# Designing a minibinder against ribonuclease VapC

The target is ribonuclease VapC from Verrucomicrobiota.

Target sequence: MRRSTRPSMANEILFDTSGFFALINERDRMHNKAVAWIDAQRRRIRPVSTEWVVGETCTLLVARKRPHLVARFLNYVESSAALLLVNPDDMLLRAAKAMIRQQAEQSYSFVDCISFCLMKERSIRNAFTTDSHYRKAGFSAVLV

Starting binder sequence: MPSPDDRRRERALRRLRRALLRRYRRERRAERRRGLDDPAGDNLGRLQKFFIMSEASSAGRELGLSDDEIDRVIDEARDEFLAE

In silico complex, binder last:
């Protein structure tokens, strides 16, 4: 019988647009906190994100007059074997649309609702984000 | 006297260490190509080093290594890399 070495404490962390942007943009108000959090990680975590978050981050970089960073960001995200990069399927999109309809007054973005539904599906509790909407939705936001 | 399982574990540790060093050296080369005054590139490189560490943890678990063994190999590889 093989002895298991699987840790019961593997942590998945949802990486959101505001977290990526805070790390990349040295002028972001939360930049130093984002850098410090990344540098402090000694526990084994599995980063998770979605293609929609990646797209939103690229759009934000262009909107903030930093288009020269888009290719670098995509190269780093796409070259990682460790980042679980989810392309939302029809069921996840339907769940996100239902959430928006039921909780419209919370002003969640569609990308946030996709991430919240993914976090529920995978039992992810923590997000690398500066967005307080994550706490309103019942998750932990590690940068706030 | 090492058992067959101990020898398997030793090979897994050596493989993980070498893979880590290859990935760190590759990232250092990419950083040097970006130049000395590229703060945004440095922050993206930081994210990539974080991904390298996360990849090593996943690979080590698949090879049957404990978290303590994985942590030690990561620390040793980083120390060897920084001493270069």
């Amino acid at each position: 019988m093989r002895r298991s070495t699987r840790p019961s404490m593997a942590n998945e962390i949802l990486f959101d647009t505001s977290g990526f942007f805070a790390l990349i943009n040295e002028r972001d108000r939360m930049h130093n906190k984002a850098v410090a959090w990344i540098d402090a990680q000694r526990r084994r975590i599995r980063p998770v994100s979605t293609e929609w978050v990646v797209g939103e981050t690229c759009t934000l970089l262009v909107a903030r007059k930093r288009p020269h960073l888009v290719a670098r960001f995509l190269n780093y995200v796409e070259s990682s074997a460790a980042l679980l990069l989810v392309n939302p399927d029809d069921m996840l999109l339907r769940a996100a649309k239902a959430m928006i309809r039921q909780q419209a007054e919370q002003s969640y973005s569609f990308v946030d609702c996709i991430s919240f539904c993914l976090m529920k599906e995978r039992s992810i509790r923590n997000a690398f984000t500066t967005d307080s909407h994550y706490r309103k939705a019942g998750f932990s936001a590690v940068l706030v | 006297m090492p058992s067959p399982d101990d020898r398997r574990r030793e090979r897994a540790l050596r493989r993980l260490r070498r893979a880590l060093l290859r990935r760190y050296r590759r990232e250092r080369r990419a950083e040097r190509r970006r130049g000395l005054d590229d703060p945004a590139g440095d922050n993206l490189g930081r994210l990539q080093k974080f991904f390298i560490m996360s990849e090593a943890s996943s690979a080590g678990r698949e090879l049957g290594l404990s978290d303590d063994e994985i942590d030690r190999v990561i620390d040793e590889a980083r120390d060897e890399f920084l001493a270069e």

Every structure and outcome described here reflects how a predictive model sees the interface, and none is a laboratory measurement.

## Helix 1 and the body of helix 2

The first variant makes the replacement R34K in binder helix 1, and the modelled interaction gets stronger. Lysine gives up arginine's hydrogen bond to target Y76 and sits near the like charge of target R72, which does not explain the gain. The benefit may lie elsewhere, as the binder's G41 backbone now bonds to R72 and its M53 meets target Q41. This variant becomes the baseline.

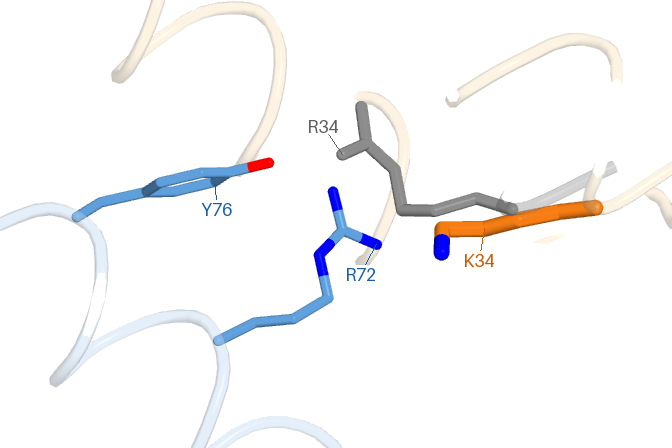
R34K beside target R72 and Y76, with the old side chain in gray, the new one in orange and target residues in blue. Throughout, dashed lines are the polar contacts of just the one model drawn; some don't hold up in repeat predictions, and the text doesn't count them.

Combining K34A with N43H and M53A in helix 2 is expected to give a weaker binder. In the baseline, N43 rests against target I24, and M53 against target Q41, R42 and R43. The variant cannot be placed reliably, so the cause remains open, and the baseline stands.

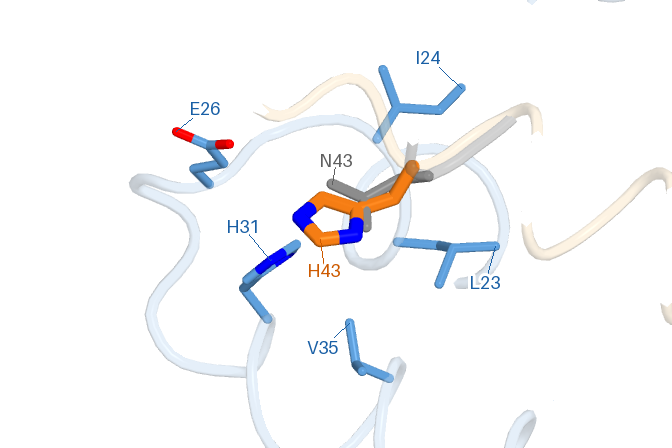
N43H among target L23, I24, E26, H31 and V35.

With R46L and L47Q in helix 2, the modelled interaction gets much weaker. Binder R46 normally forms a salt bridge with target D39, while L47 nestles among target F20, L23 and F73. No dependable pose emerges, but removing a charge pair and putting an amide against a hydrophobic patch could both be costly. Neither replacement is kept.

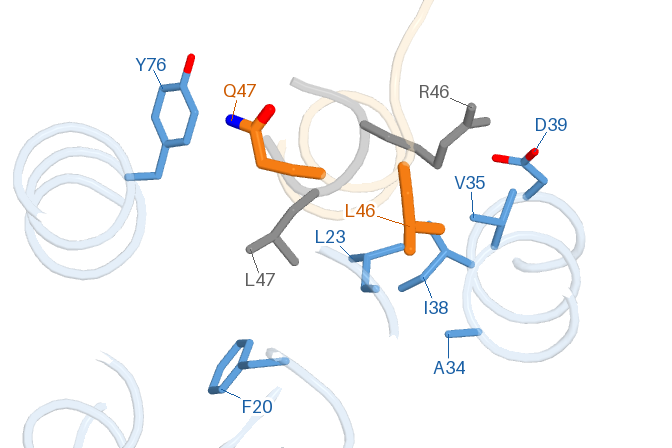
R46L and L47Q laid onto the baseline pose, near target F20, L23, V35, I38 and D39.

The set P39A, A40P, M53N and D71A leaves predicted binding about the same and is not adopted. The binder shifts, and its position 39 loses target E26, position 40 loses I24 and L69, and position 53 leaves the Q41–R43 loop. Position 71 trades a salt bridge with target R43 for contact with R42. New bonds from binder E31 to target R72 and Y76 may offset these losses.

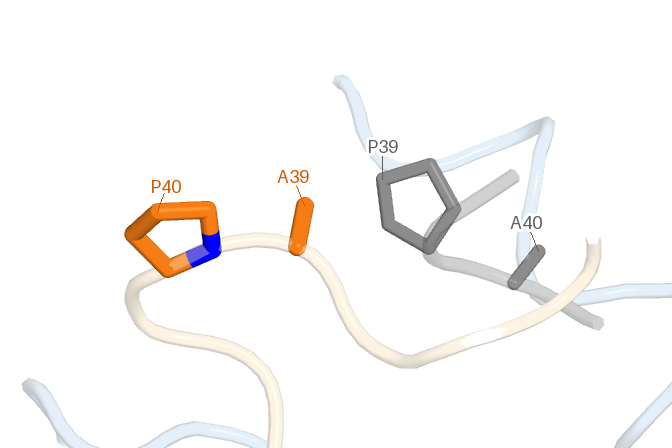
A40P and P39A, with the baseline binder laid onto the new pose.

## The binder's loop and the adjoining helices

A variant carrying E31D in helix 1 and L36W in the following loop is expected to be a stronger binder. Neither old side chain holds a lasting contact. Now D31 hydrogen-bonds to target Y76, taking over from binder E27, and the broad ring of W36 lies against target A71, R72 and N75. Binder D42 also gains a salt bridge with R72. Either replacement could be responsible, and both enter the baseline.

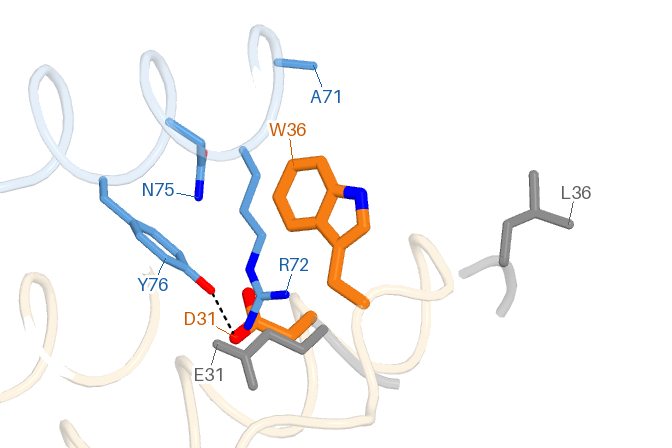
L36W and E31D near target A71, R72, N75 and Y76, with the earlier binder laid onto the new pose.

R23K, D42F, R46Y and D67N together make the modelled interaction much weaker. F42 finds a patch including target F21 and I24, and Y46 hydrogen-bonds to target E26, but their predecessors' salt bridges to target R72 and D39 disappear. The pose shifts, costing binder D31 its hydrogen bond and W36 part of its packing. Binder positions 23 and 67 are marginal throughout. The new contacts apparently cannot repay the losses, and the variant is dropped.

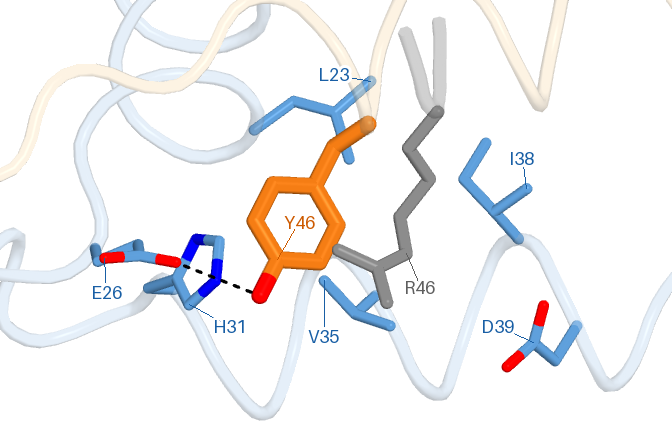
R46Y with target L23, E26, H31, V35 and D39.

Pairing R46L with F51M is expected to give a far weaker binder, so the baseline holds. Leucine cannot keep the salt bridge to target D39, and methionine lacks the ring that F51 sets among target P47, Y76, V77, S80 and L83. Either loss may matter, and the pose is too uncertain to say more.

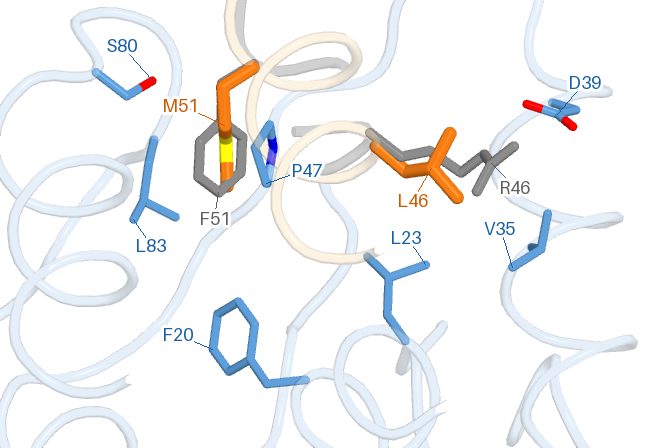
F51M and R46L near target V35, D39, P47, S80 and L83.

## Helix 2 along the target's loops

The modelled interaction gets stronger with S54Q, S58A and R61E. Q54 retains serine's hydrogen bond to the backbone of target I45 and adds packing there, while A58 comes against target R44. E61 replaces a like charge near R44 with a salt bridge. That charge reversal is a plausible source of the gain, though it is not tested alone. All three replacements are carried forward.

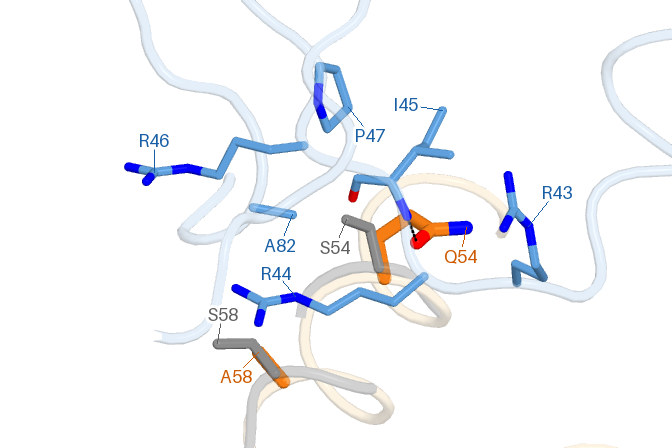
S54Q and S58A beside target R43, R44, I45 and A82.

The next variant, R23E, F50I, F51L and D71H, is expected to bind much more weakly and is discarded. It has no trustworthy pose. In the baseline, R23 and D71 only graze the target, whereas F50 fits among target F15, I38, Q41 and I45, next to the well-packed F51. Exchanging both rings for smaller aliphatic groups is the likeliest cause.

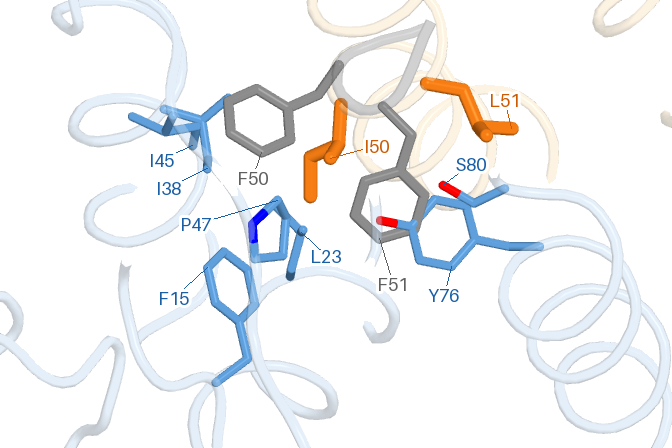
F50I and F51L among target F15, I38, I45, P47 and Y76.

With D31E, N43Q, F51T and S57A, the modelled interaction becomes far weaker. T51 hydrogen-bonds to target S80 but abandons phenylalanine's contacts with P47, Y76, V77 and L83. The binder moves, E31 lacks aspartate's bond to Y76, and W36 loses some packing. Q43 and A57 still reach target H31 and R44, respectively. A new polar bond seems a poor substitute for hydrophobic fit, and none of these replacements is retained.

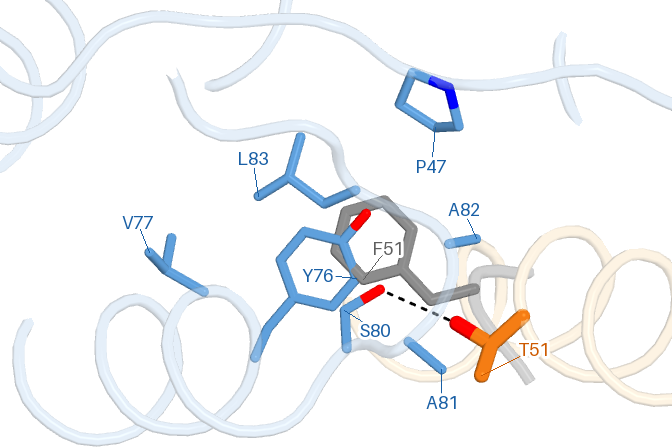
F51T with target P47, Y76, V77, S80, A81 and L83.

Q48D with A58S yields a weaker predicted binder, leaving the baseline unchanged. Binder position 48 still touches target Y76, but S58 only brushes target R44, where alanine sits closely. That looser fit may contribute, as may the cost of holding a carboxylate against an aromatic ring.

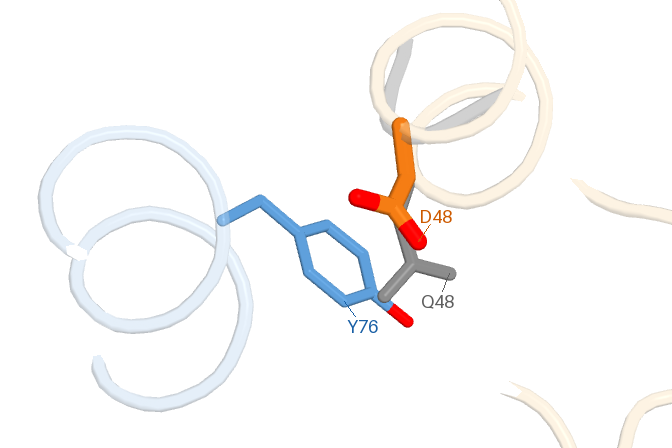
Q48D beside target Y76.

## Helix 3 and positions across the binding face

M53N and D71A return without the replacements at 39 and 40, and the modelled interaction gets stronger. N53 gives up only a faint contact with target Q41, while A71 in helix 3 settles against target R42, which aspartate scarcely reaches. Other contacts rearrange, with binder D38 gaining a salt bridge to target R72. The pair joins the baseline. Its earlier appearance in a neutral variant suggests that its value depends on the surrounding sequence.

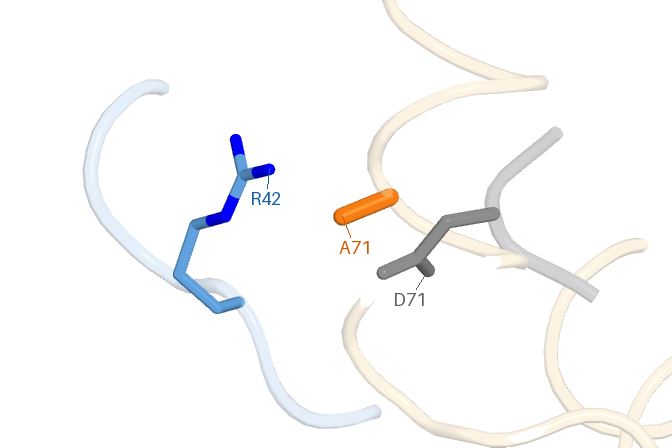
D71A beside target R42.

R33A in helix 1 leaves the modelled interaction essentially unchanged. Neither arginine nor alanine engages the target consistently here, and the baseline keeps R33.

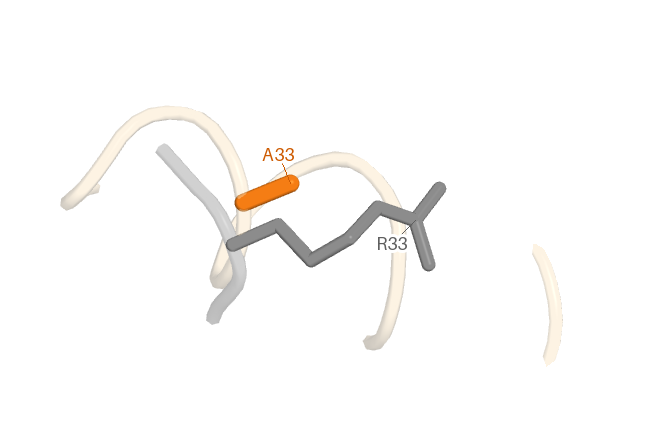
R33A on the binder, with no target residue close enough to draw.

The single replacement F51Y is expected to make a weaker binder and is rejected. Tyrosine touches the same target residues as phenylalanine, so its hydroxyl may be poorly accommodated in this largely hydrophobic site. Farther away, binder D38 loses its salt bridge to target R72, and binder N43 its backbone bond to target I24.

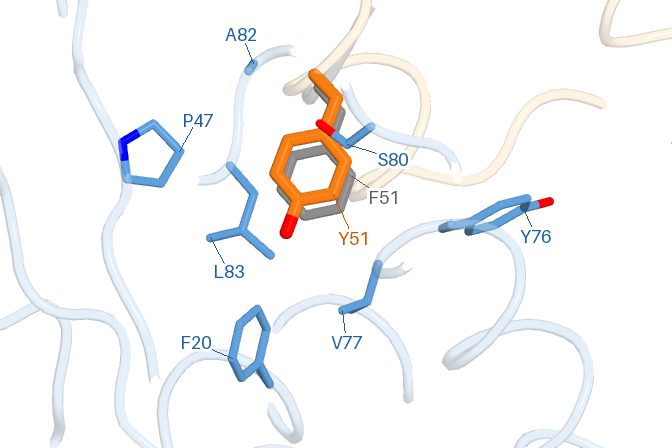
F51Y among target P47, Y76, V77, S80 and L83.

Predicted binding stays about level with D37Y in the binder's loop. The backbone hydrogen bond from this position to target R72 disappears, and tyrosine finds no lasting partner. Gains and losses elsewhere appear to balance, and D37 stays.

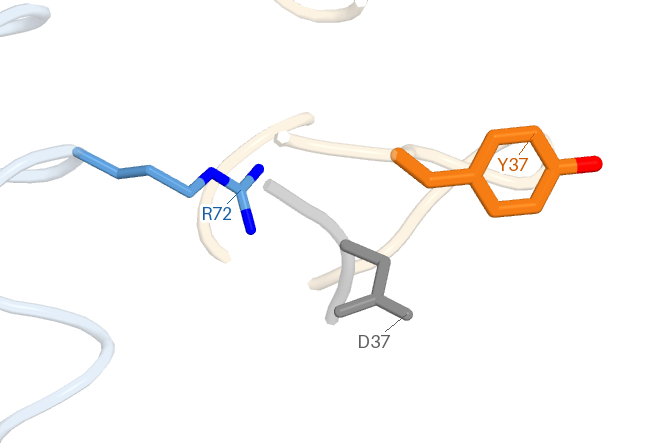
D37Y near target R72.

Together, K34R, P39A, S57I and R78E strengthen the modelled interaction. Where serine meets only target R44, I57 extends along R42, R43 and R44, whose long side chains offer hydrocarbon surface as well as charge. E78 turns a disengaged position into a salt bridge with R42. These seem the likely contributors, since binder position 34 still only skims target N75 and A39 loses proline's contact with target L69. All four pass into the baseline, undoing the earlier R34K.

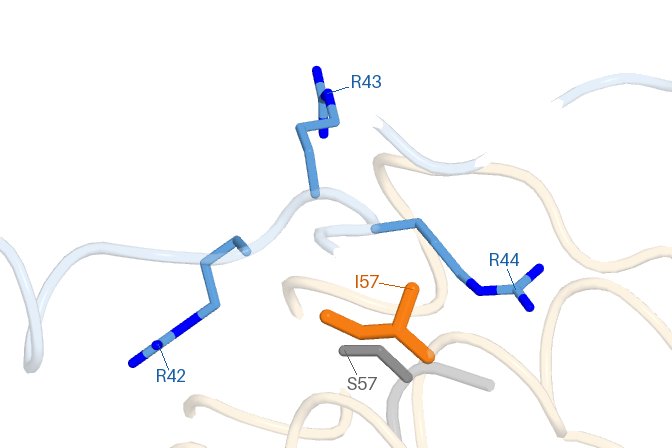
S57I alongside target R42, R43 and R44.

A variant with D31P and L47Y is expected to be a much weaker binder and is set aside. Proline removes aspartate's salt bridge to target R72 and hydrogen bond to Y76, and may distort helix 1. Binder W36 also loses its hold on target A71, R72 and N75. Y47 stays against target F20 and L23 but exchanges F73 for Y76. The effects of the two replacements cannot be separated.

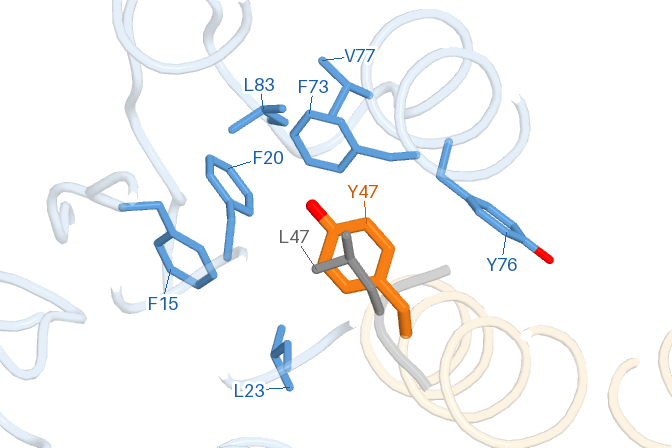
L47Y among target F20, L23, F73 and Y76.

## The interface as a whole

The best design is the baseline formed by adding K34R, P39A, S57I and R78E, and it is expected to be a far stronger binder than the starting design. Its net replacements are E31D, L36W, P39A, M53N, S54Q, S57I, S58A, R61E, D71A and R78E.

Final binder sequence: MPSPDDRRRERALRRLRRALLRRYRRERRADRRRGWDDAAGDNLGRLQKFFINQEAIAAGEELGLSDDEIARVIDEAEDEFLAE

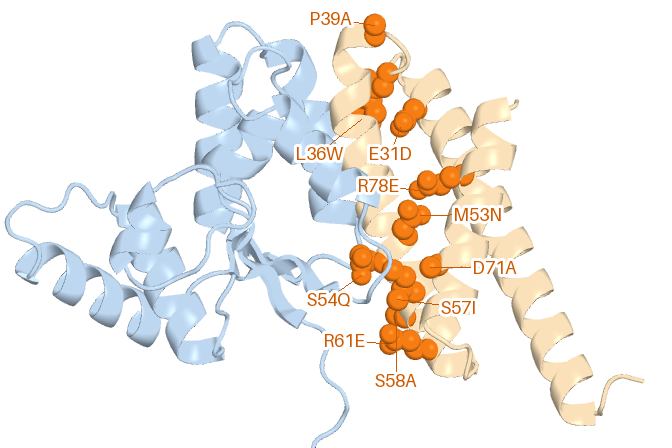
The final complex, with the target in pale blue, the binder in pale orange and side chains that differ from the start as orange spheres.

The predictions favor a hydrophobic center on binder helix 2, with leucines at 44 and 47 and phenylalanines at 50 and 51. The evidence is clearest at 51, where even tyrosine weakens modelled binding. Most other preferences are inferred from contacts and grouped replacements.

Beside this center, the favored residues are arginine at 46 to pair with target D39, aspartate at 31 for target R72 and Y76, and tryptophan at 36 against target A71, R72 and N75. The target's R42–R44 loop is best matched by acidic side chains at binder positions 61, 67, 68, 75 and 78, nonpolar ones at 57, 58 and 71, and glutamine at 54 to bond with the target backbone.

The predictions argue against smaller or more polar residues in the hydrophobic center, removal of the charge at binder 46, proline at 31, and new contacts that come at the price of dislodging binder D31 and W36.